# Antibody Fv variants against a Nocardia acyl carrier protein

The target is an acyl carrier protein from Nocardia, or possibly one domain of it. The binder, an antibody Fv, sits against its C-terminal helical region and the adjoining loops.

Target sequence: MVAPEEPDGVDDKNSARLRSITAEVLEVDPADIDMGAHFYDDLGASSLEKAEILGRIEREFAVRLTDGSVENLDSLDDALVVVGTAGGAGE

Starting Fv: VH: EVQLVQSGAEVKKPGSSVKVSCKASGGTFKKGLISWVRQAPGQGLEWMGGILLLIDTTNYAQKFQGRVTITADESTSTAYMELSSLRSEDTAVYYCARQGFPPKDGGGTSWGQGTLVTVSS VL: NFMLTQPHSVSESPGKTVTISCTRSSGSIESNWVYWYQQRPGSAPTTVIYRDSNRPSGVPDRFSGSIDSSSNSASLTISGLKTEDEADYYCQSFGDEQTGLVFGGGTKLTVL

Folding the sequences together gives this model.
Amino acid sequence: MVAPEEPDGVDDKNSARLRSITAEVLEVDPADIDMGAHFYDDLGASSLEKAEILGRIEREFAVRLTDGSVENLDSLDDALVVVGTAGGAGE
Amino acid sequence: EVQLVQSGAEVKKPGSSVKVSCKASGGTFKKGLISWVRQAPGQGLEWMGGILLLIDTTNYAQKFQGRVTITADESTSTAYMELSSLRSEDTAVYYCARQGFPPKDGGGTSWGQGTLVTVSS
Amino acid sequence: NFMLTQPHSVSESPGKTVTISCTRSSGSIESNWVYWYQQRPGSAPTTVIYRDSNRPSGVPDRFSGSIDSSSNSASLTISGLKTEDEADYYCQSFGDEQTGLVFGGGTKLTVL
Repeated sequence: MVAPEEPDGVDDKNSARLRSITAEVLEVDPADIDMGAHFYDDLGASSLEKAEILGRIEREFAVRLTDGSVENLDSLDDALVVVGTAGGAGE
Repeated sequence: EVQLVQSGAEVKKPGSSVKVSCKASGGTFKKGLISWVRQAPGQGLEWMGGILLLIDTTNYAQKFQGRVTITADESTSTAYMELSSLRSEDTAVYYCARQGFPPKDGGGTSWGQGTLVTVSS
Repeated sequence: NFMLTQPHSVSESPGKTVTISCTRSSGSIESNWVYWYQQRPGSAPTTVIYRDSNRPSGVPDRFSGSIDSSSNSASLTISGLKTEDEADYYCQSFGDEQTGLVFGGGTKLTVL
């Protein structure tokens, strides 16, 4: 069985880190998280759980999120845009 | 693939300003980092600043802070760079460049064709 | 707040392999993605490697990118050199906390 592949790609290291953060907050398996899934509608996150996820992302990647940015971030694909400069191995 | 088309070449006098446009097509305009990068004749690439519309963030290189203004218009998918107080050392080709970060945007950097700005008396 | 240092020039014969280094002066090369660009005279840059080691569609597999943590550097390797590979090559990374792009000084590749 072959999963869909990213163009030219090995796993996006930031995707793995974002899945891990989200999985820990939602208490699910990281493999069950689709990067395009909507936090509320698809992952079933509460508003508090979404805020926790985004807060951990701010800290882990040292990024700034404004109030408007939080409301505009609906999925982990959106979060990838925010953290997209960070390299996979650097913590 | 995102394509970037820039406004045409300009000849400017010292002390004036120039505003270069960069129109994007193909891809989501606000889900990428748009940078302005210049290259003086025979020189390397120099970052001037960039904008990420998704989170309304604009950053400038310290060298250009106070002289450069980067803006964007989502309705036309166009970014702008304005450089004021021009001097002869600002003669360069000015590029816009866009980097998308979700896998769906391909991941590489798209470059505009460049805009030659010549500053001469 | 770091520099990326590249050799000023490299040369090699057609069919051979060349490696262009990109050394980060402070902090870890692994902290931020590295991109590689090819620029021919009179043309805009084009991407040959993104996010350390990925090739955009249309870039031949003889171009590869790698990271070496022990030397704090990135490398672009071009095997099976062709005369059309003669160009300037730039590495690019990002400053921490989304503070901007950092470019290497560029490397002129001559294929003799």

HC and LC mark the binder's heavy and light chains, each numbered sequentially; unprefixed residues belong to the target. All structures and binding outcomes here are computed, and none comes from an experiment. Each step is compared with the template, the best design so far.

## Step 1: HC F101N and LC Y50F

HC F101 in CDR-H3 rests on V81 and G84, while framework residue LC Y50 grazes D8. The calculation is indifferent to the pair, so the template stays. The pose shifts, the asparagine only brushes D77 and V81, and LC F50 finds no steady partner. The contacts do not explain why the lost packing costs nothing.

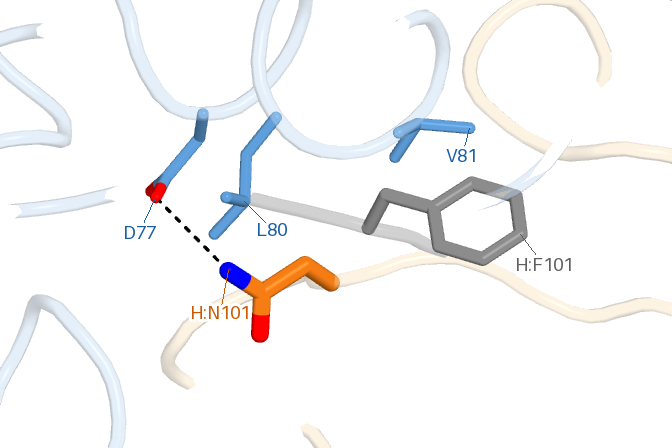
HC F101N near D77, L80 and V81, with the old binder laid onto the new pose (old side chain gray, new orange, target blue). In every panel, a dashed line is a polar contact in that particular model; the text counts only contacts that most of the models share.

## Step 2: HC G107L and LC T99L

Neither HC G107 in CDR-H3 nor LC T99 in CDR-L3 has a lasting target contact. The calculation favors the pair, which enters the template. In a shifted pose, LC L99 packs against T85 and forms a backbone-to-backbone hydrogen bond with it, while LC N32 bonds to the A86 backbone. HC L107 makes no steady contact, so the light-chain leucine is the likelier contributor.

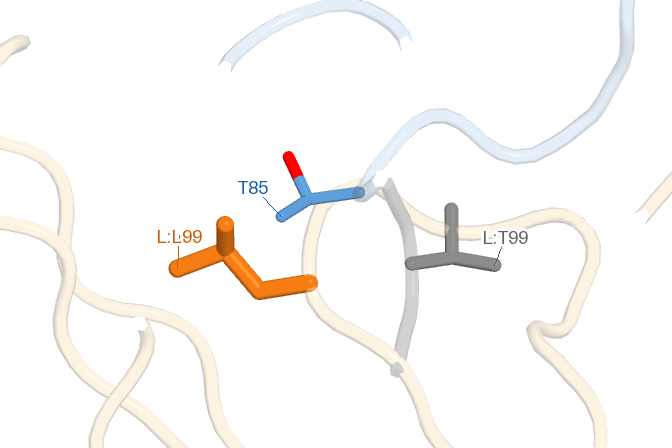
LC T99L beside T85, with the old binder laid onto the new pose.

## Step 3: HC L33F and HC I55P

HC L33 in CDR-H1 touches T85, and HC I55 in CDR-H2 lies against L65, S69 and V82. This variant is strongly disfavored and is dropped. No reliable pose emerges. Proline may distort CDR-H2, or phenylalanine may crowd T85.

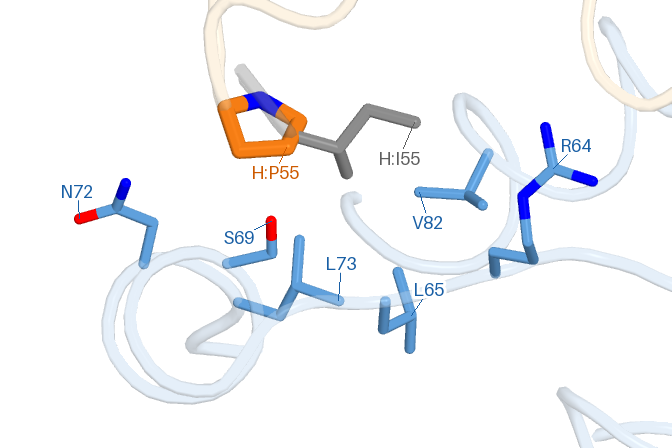
HC I55P laid onto the earlier pose, near L65, S69 and V82.

## Step 4: HC F101L and LC W33D

In the template, HC F101 covers V81, G84 and T85, and LC W33 in CDR-L1 meets D12 and K13. The calculation disfavors the change. The Fv adopts a different pose, with the leucine on L48 and E49 and the aspartate hydrogen-bonding to S47. Removing two aromatic rings probably undermines the original fit.

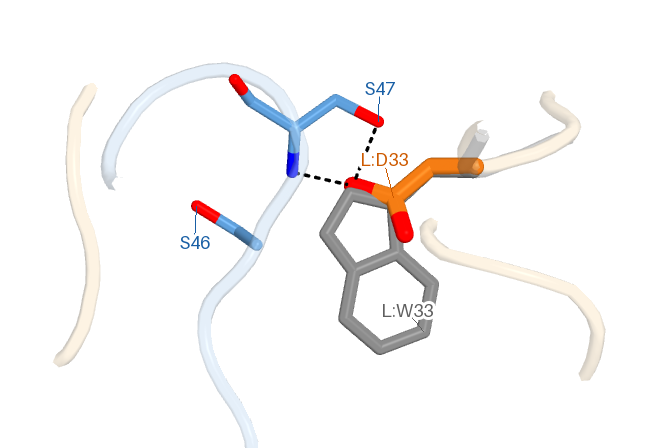
LC W33D near S46 and S47, with the old binder laid onto the new pose.

## Step 5: HC L33G and HC L54Q

HC L33 contacts T85, while HC L54 in CDR-H2 sits among L73, D78 and V81. Replacing both is heavily disfavored. The Fv cannot be placed with confidence, plausibly because polar glutamine suits that largely hydrophobic patch poorly, though the glycine may contribute.

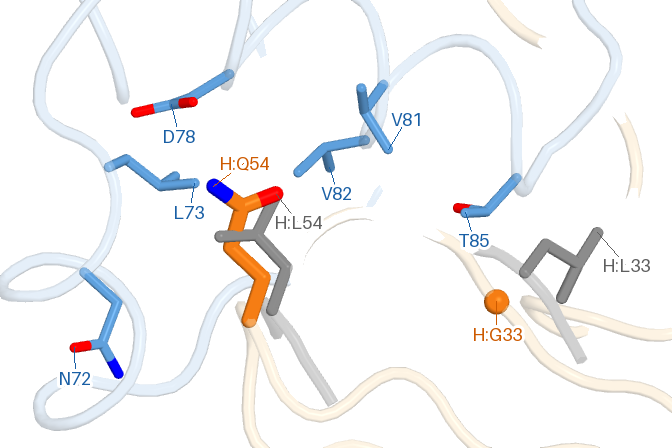
HC L54Q and HC L33G with L73, D78, V81 and T85.

## Step 6: HC F101Y and LC D52W

HC F101 lies over V81, G84 and T85; LC D52 in CDR-L2 forms a salt bridge with K13. The pair is disfavored by the calculation. The pose moves, the tyrosine hydrogen-bonds to D78, and the tryptophan meets D12. Losing the salt bridge and the contact of HC L54 with V81 may outweigh these gains.

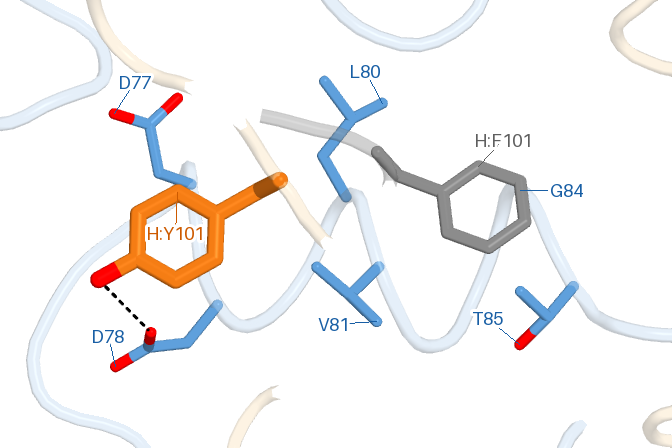
HC F101Y among D77, D78, V81, G84 and T85.

## Step 7: HC L33Y and LC S31D

HC L33 leans on T85, and LC S31 in CDR-L1 just reaches A89. The calculation strongly disfavors this combination and yields no dependable pose. A bulky ring beside T85 or added negative charge near an acidic target could be responsible.

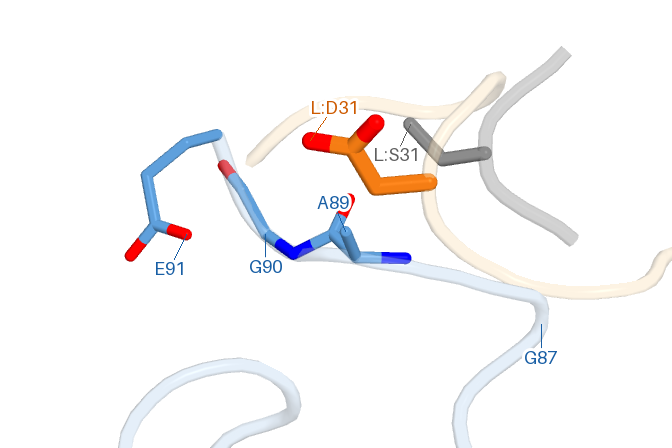
LC S31D near G87, A89, G90 and E91.

## Step 8: HC P102L and LC E30G

HC P102 in CDR-H3 skims D77 and V81, and LC E30 in CDR-L1 has a backbone hydrogen bond to K13. The variant is favored and becomes the template. Leucine packs against D77 and V81, probably filling space that proline left open. LC G30 lets go of K13, LC W33 moves from D12 to V10 and D11, and LC R51 gains a salt bridge with D11.

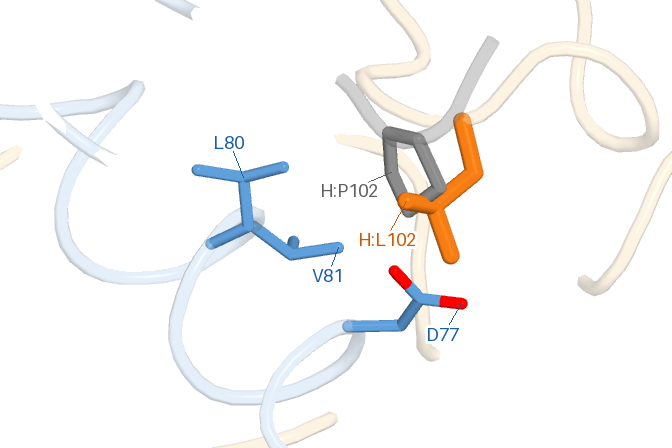
HC P102L beside D77, L80 and V81.

## Step 9: HC L54D and HC P103R

HC L54 contacts L73, D78 and V81, while HC P103 in CDR-H3 touches E6. These substitutions are sharply disfavored. No trustworthy pose is found. Aspartate would put a charge against hydrophobic residues and beside acidic D78, a likely penalty, although the arginine may also disturb its loop.

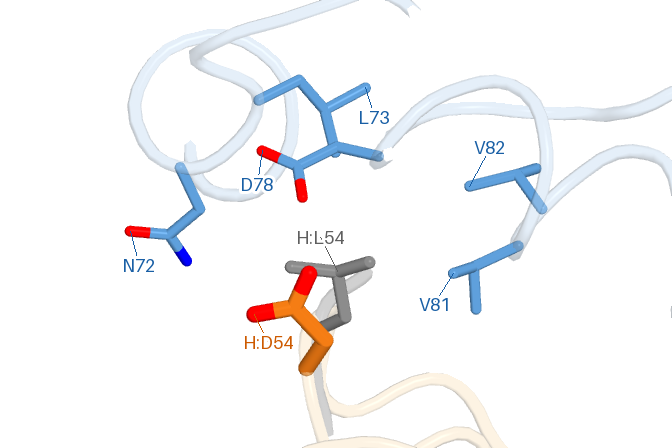
HC L54D laid onto the earlier pose, near L73, D78 and V81.

## Step 10: HC F101L and LC G30A

HC F101 spans V81, G84 and T85, whereas LC G30 has no stable contact. The calculation disfavors the pair. Leucine keeps V81 and G84 but misses T85, and alanine grazes K13. Reduced coverage of the helix or lost glycine flexibility could account for the result.

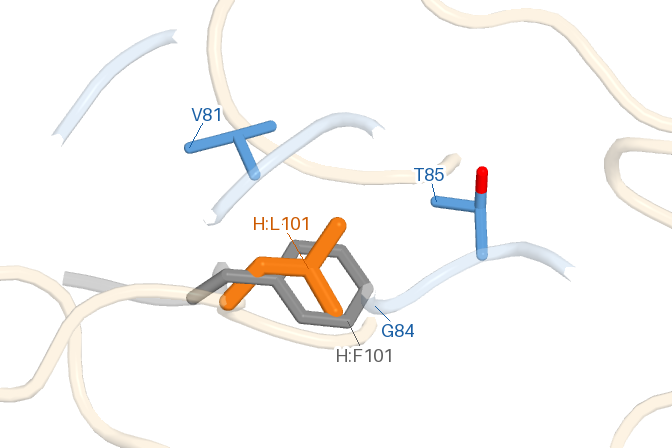
HC F101L with V81, G84 and T85.

## Step 11: HC T57M and LC N54Y

HC T57 in CDR-H2 and LC N54 in CDR-L2 both lack steady contacts. The calculation favors their replacement, and both substitutions carry forward. Methionine reaches R64, and tyrosine lies on D8 and G9. HC L107 also meets G9, and LC R51 trades its salt bridge for a hydrogen bond to the G9 backbone. The broader footprint probably helps, though neither substitution is tested alone.

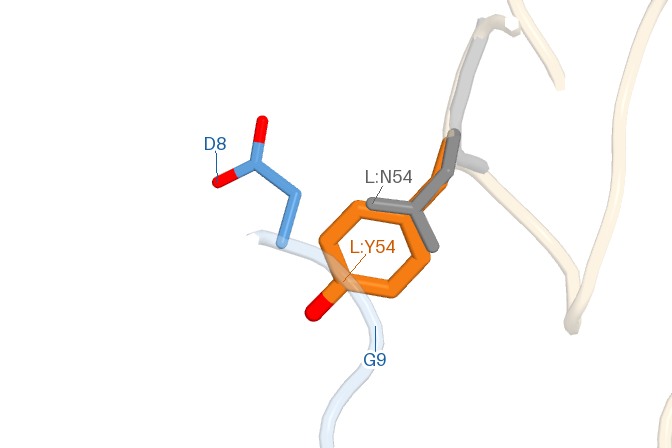
LC N54Y near D8 and G9, with the old binder laid onto the new pose.

## Step 12: LC G95S and LC L99V

In CDR-L3, LC G95 brushes A86, and LC L99 holds T85 through packing and a backbone hydrogen bond. The variant is disfavored by a wide margin. Neither new residue keeps a steady contact, and HC L33, HC M57 and HC L107 lose theirs. Valine, β-branched like the original threonine, may fit poorly against T85, or serine may reshape the loop.

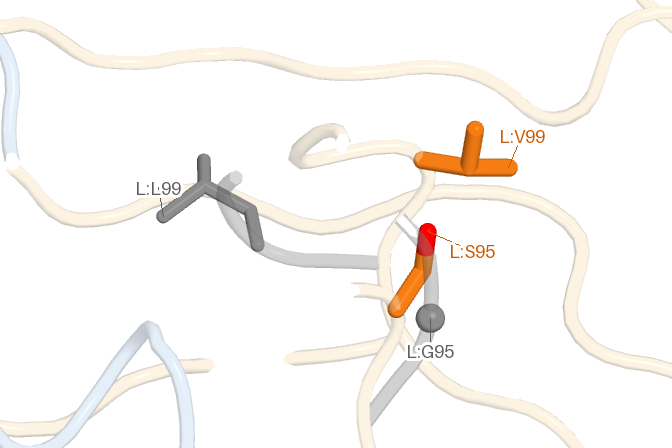
LC L99V and LC G95S, with the old binder laid onto the new pose and no target residue close enough to draw.

## Step 13: LC W33Y and LC Y54N

LC W33 packs against D11 and G88 and shares a backbone hydrogen bond with G87; LC Y54 covers D8 and G9. The calculation disfavors this pair. LC Y33 only skims D11 and G87, and the asparagine disengages, suggesting that the smaller side chains cover these loops less well.

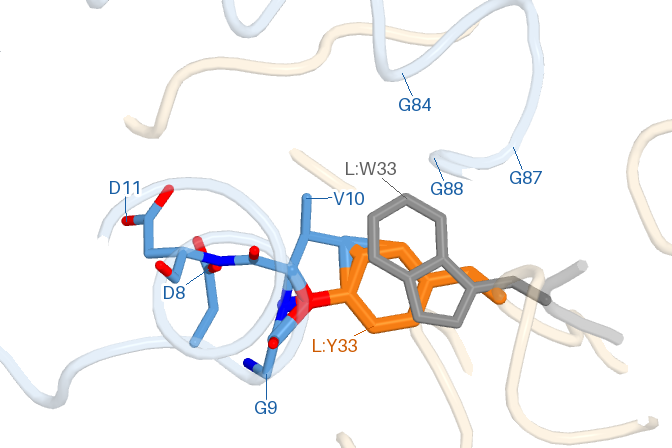
LC W33Y near D11, G87 and G88.

## Step 14: HC L107F and LC Y54N

HC L107 touches G9, and LC Y54 rests on D8 and G9. The variant is neither favored nor disfavored, and the template stands. Phenylalanine extends across D8, G9 and V10, while asparagine retains D8. Either the new ring compensates for the lost one, or LC Y54 matters little.

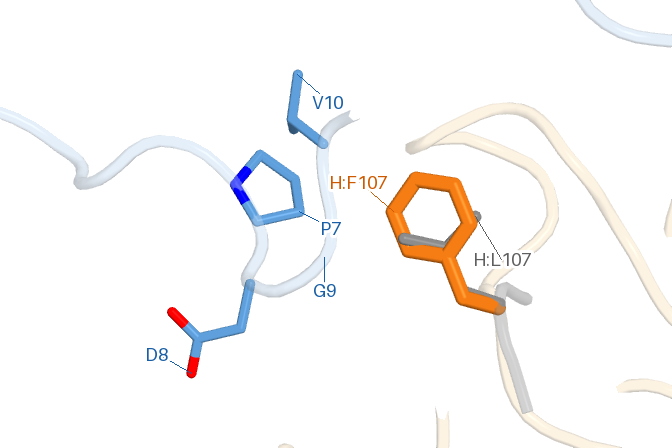
HC L107F beside P7, D8, G9 and V10.

## Step 15: HC L102Y and LC N32D

HC L102 nestles against D77, L80 and V81, and LC N32 in CDR-L1 touches G87. The calculation heavily disfavors the change. Tyrosine hydrogen-bonds to D78 and aspartate to the G88 backbone, but the pose shifts, separating HC F101 from G84, HC L107 from G9 and LC W33 from D11. The new polar bonds apparently fail to repay that lost packing.

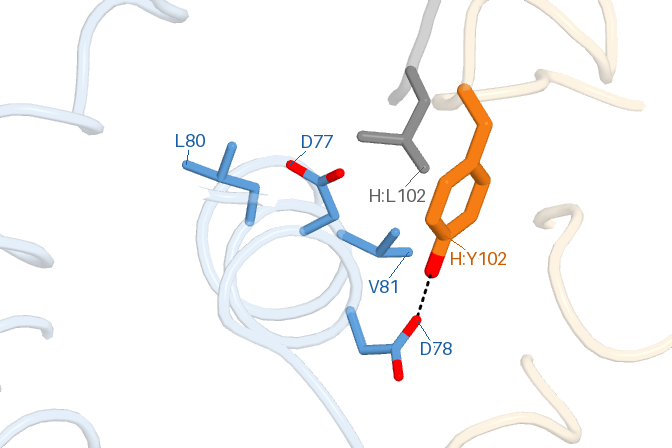
HC L102Y with D77, D78, L80 and V81.

## Step 16: HC F101L and LC Q98L

HC F101 covers V81, G84 and T85, while LC Q98 in CDR-L3 touches V63 and hydrogen-bonds to the R64 backbone. Together the substitutions are strongly disfavored. HC L101 keeps those helix contacts, but LC L98 loses the hydrogen bond and HC M57 leaves R64. Since HC F101L accompanies a smaller setback in step 10, losing the glutamine amide probably adds to the cost.

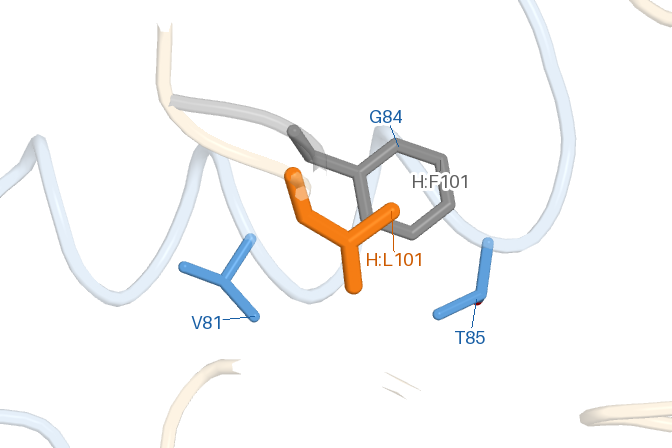
HC F101L against V81, G84 and T85.

## Step 17: HC L33S and HC F101W

Both HC L33 and HC F101 touch T85, and the latter also covers V81 and G84. The calculation shows no clear preference, leaving the template unchanged. Serine has no steady contact, and tryptophan keeps V81 and G84. New hydrogen bonds from LC N32 and LC W33 to the A86 and G88 backbones may offset the lost T85 packing.

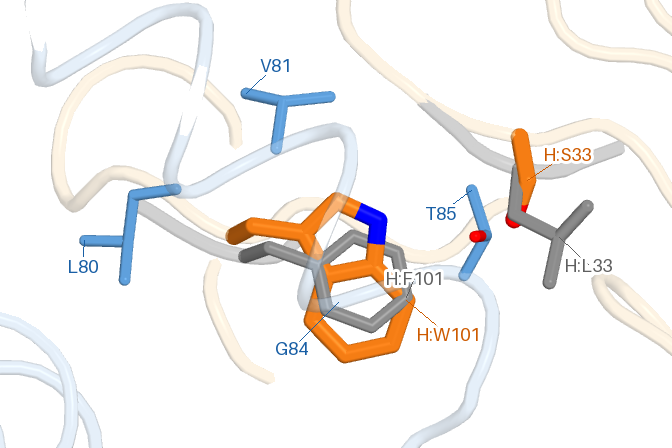
HC F101W and HC L33S near L80, V81, G84 and T85.

## Step 18: LC Y54T and LC L99F

LC Y54 lies on D8 and G9, and LC L99 engages T85. The variant comes out about level and is not adopted. Threonine loses the loop contacts, again suggesting that the tyrosine is dispensable. Phenylalanine preserves both the packing and the backbone bond with T85, so a larger hydrophobic side chain seems to fit here.

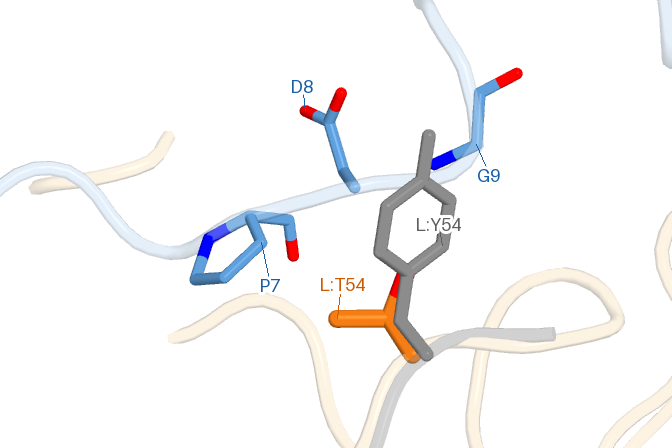
LC Y54T near P7, D8 and G9.

## The final template

The best design is that of step 11, which the calculation strongly favors over the start, and its interface is predicted with confidence. It carries HC T57M, HC P102L, HC G107L, LC E30G, LC N54Y and LC T99L.

Final Fv: VH: EVQLVQSGAEVKKPGSSVKVSCKASGGTFKKGLISWVRQAPGQGLEWMGGILLLIDMTNYAQKFQGRVTITADESTSTAYMELSSLRSEDTAVYYCARQGFLPKDGLGTSWGQGTLVTVSS VL: NFMLTQPHSVSESPGKTVTISCTRSSGSIGSNWVYWYQQRPGSAPTTVIYRDSYRPSGVPDRFSGSIDSSSNSASLTISGLKTEDEADYYCQSFGDEQLGLVFGGGTKLTVL

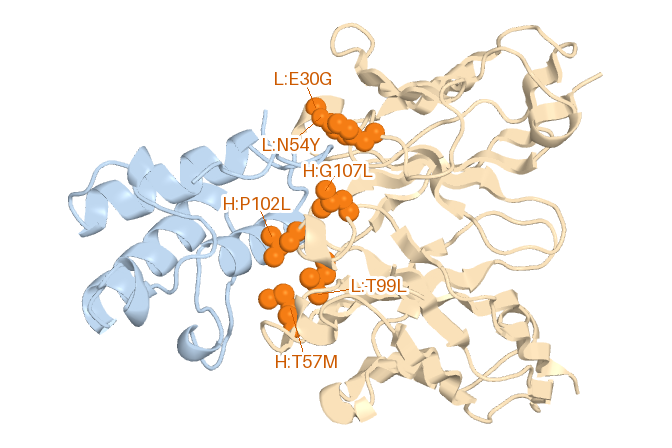
The final complex, with the target pale blue, the binder pale orange and side chains that differ from the start as orange spheres.

## What the target wants from a binder

Because the substitutions come in pairs, preferences at single positions are inferences. The predictions favor hydrophobic coverage of the helix around V81: leucines at HC 54 and HC 102, isoleucine at HC 55, and phenylalanine or perhaps tryptophan at HC 101. HC K31 pairs with D78 at the edge.

They also favor leucine or phenylalanine at LC 99 against T85, glutamine at LC 98 for the R64 backbone, and tryptophan at LC 33 between D11 and G88. Methionine at HC 57 extends the interface, while LC 54 and HC 107 appear more permissive.

The predictions argue against polar or charged residues at HC 54, proline at HC 55, aromatics at HC 33, valine at LC 99, and added aspartates in CDR-L1. Variants with tyrosine at HC 101 or HC 102 gain a hydrogen bond to D78, but they shift the pose and are disfavored.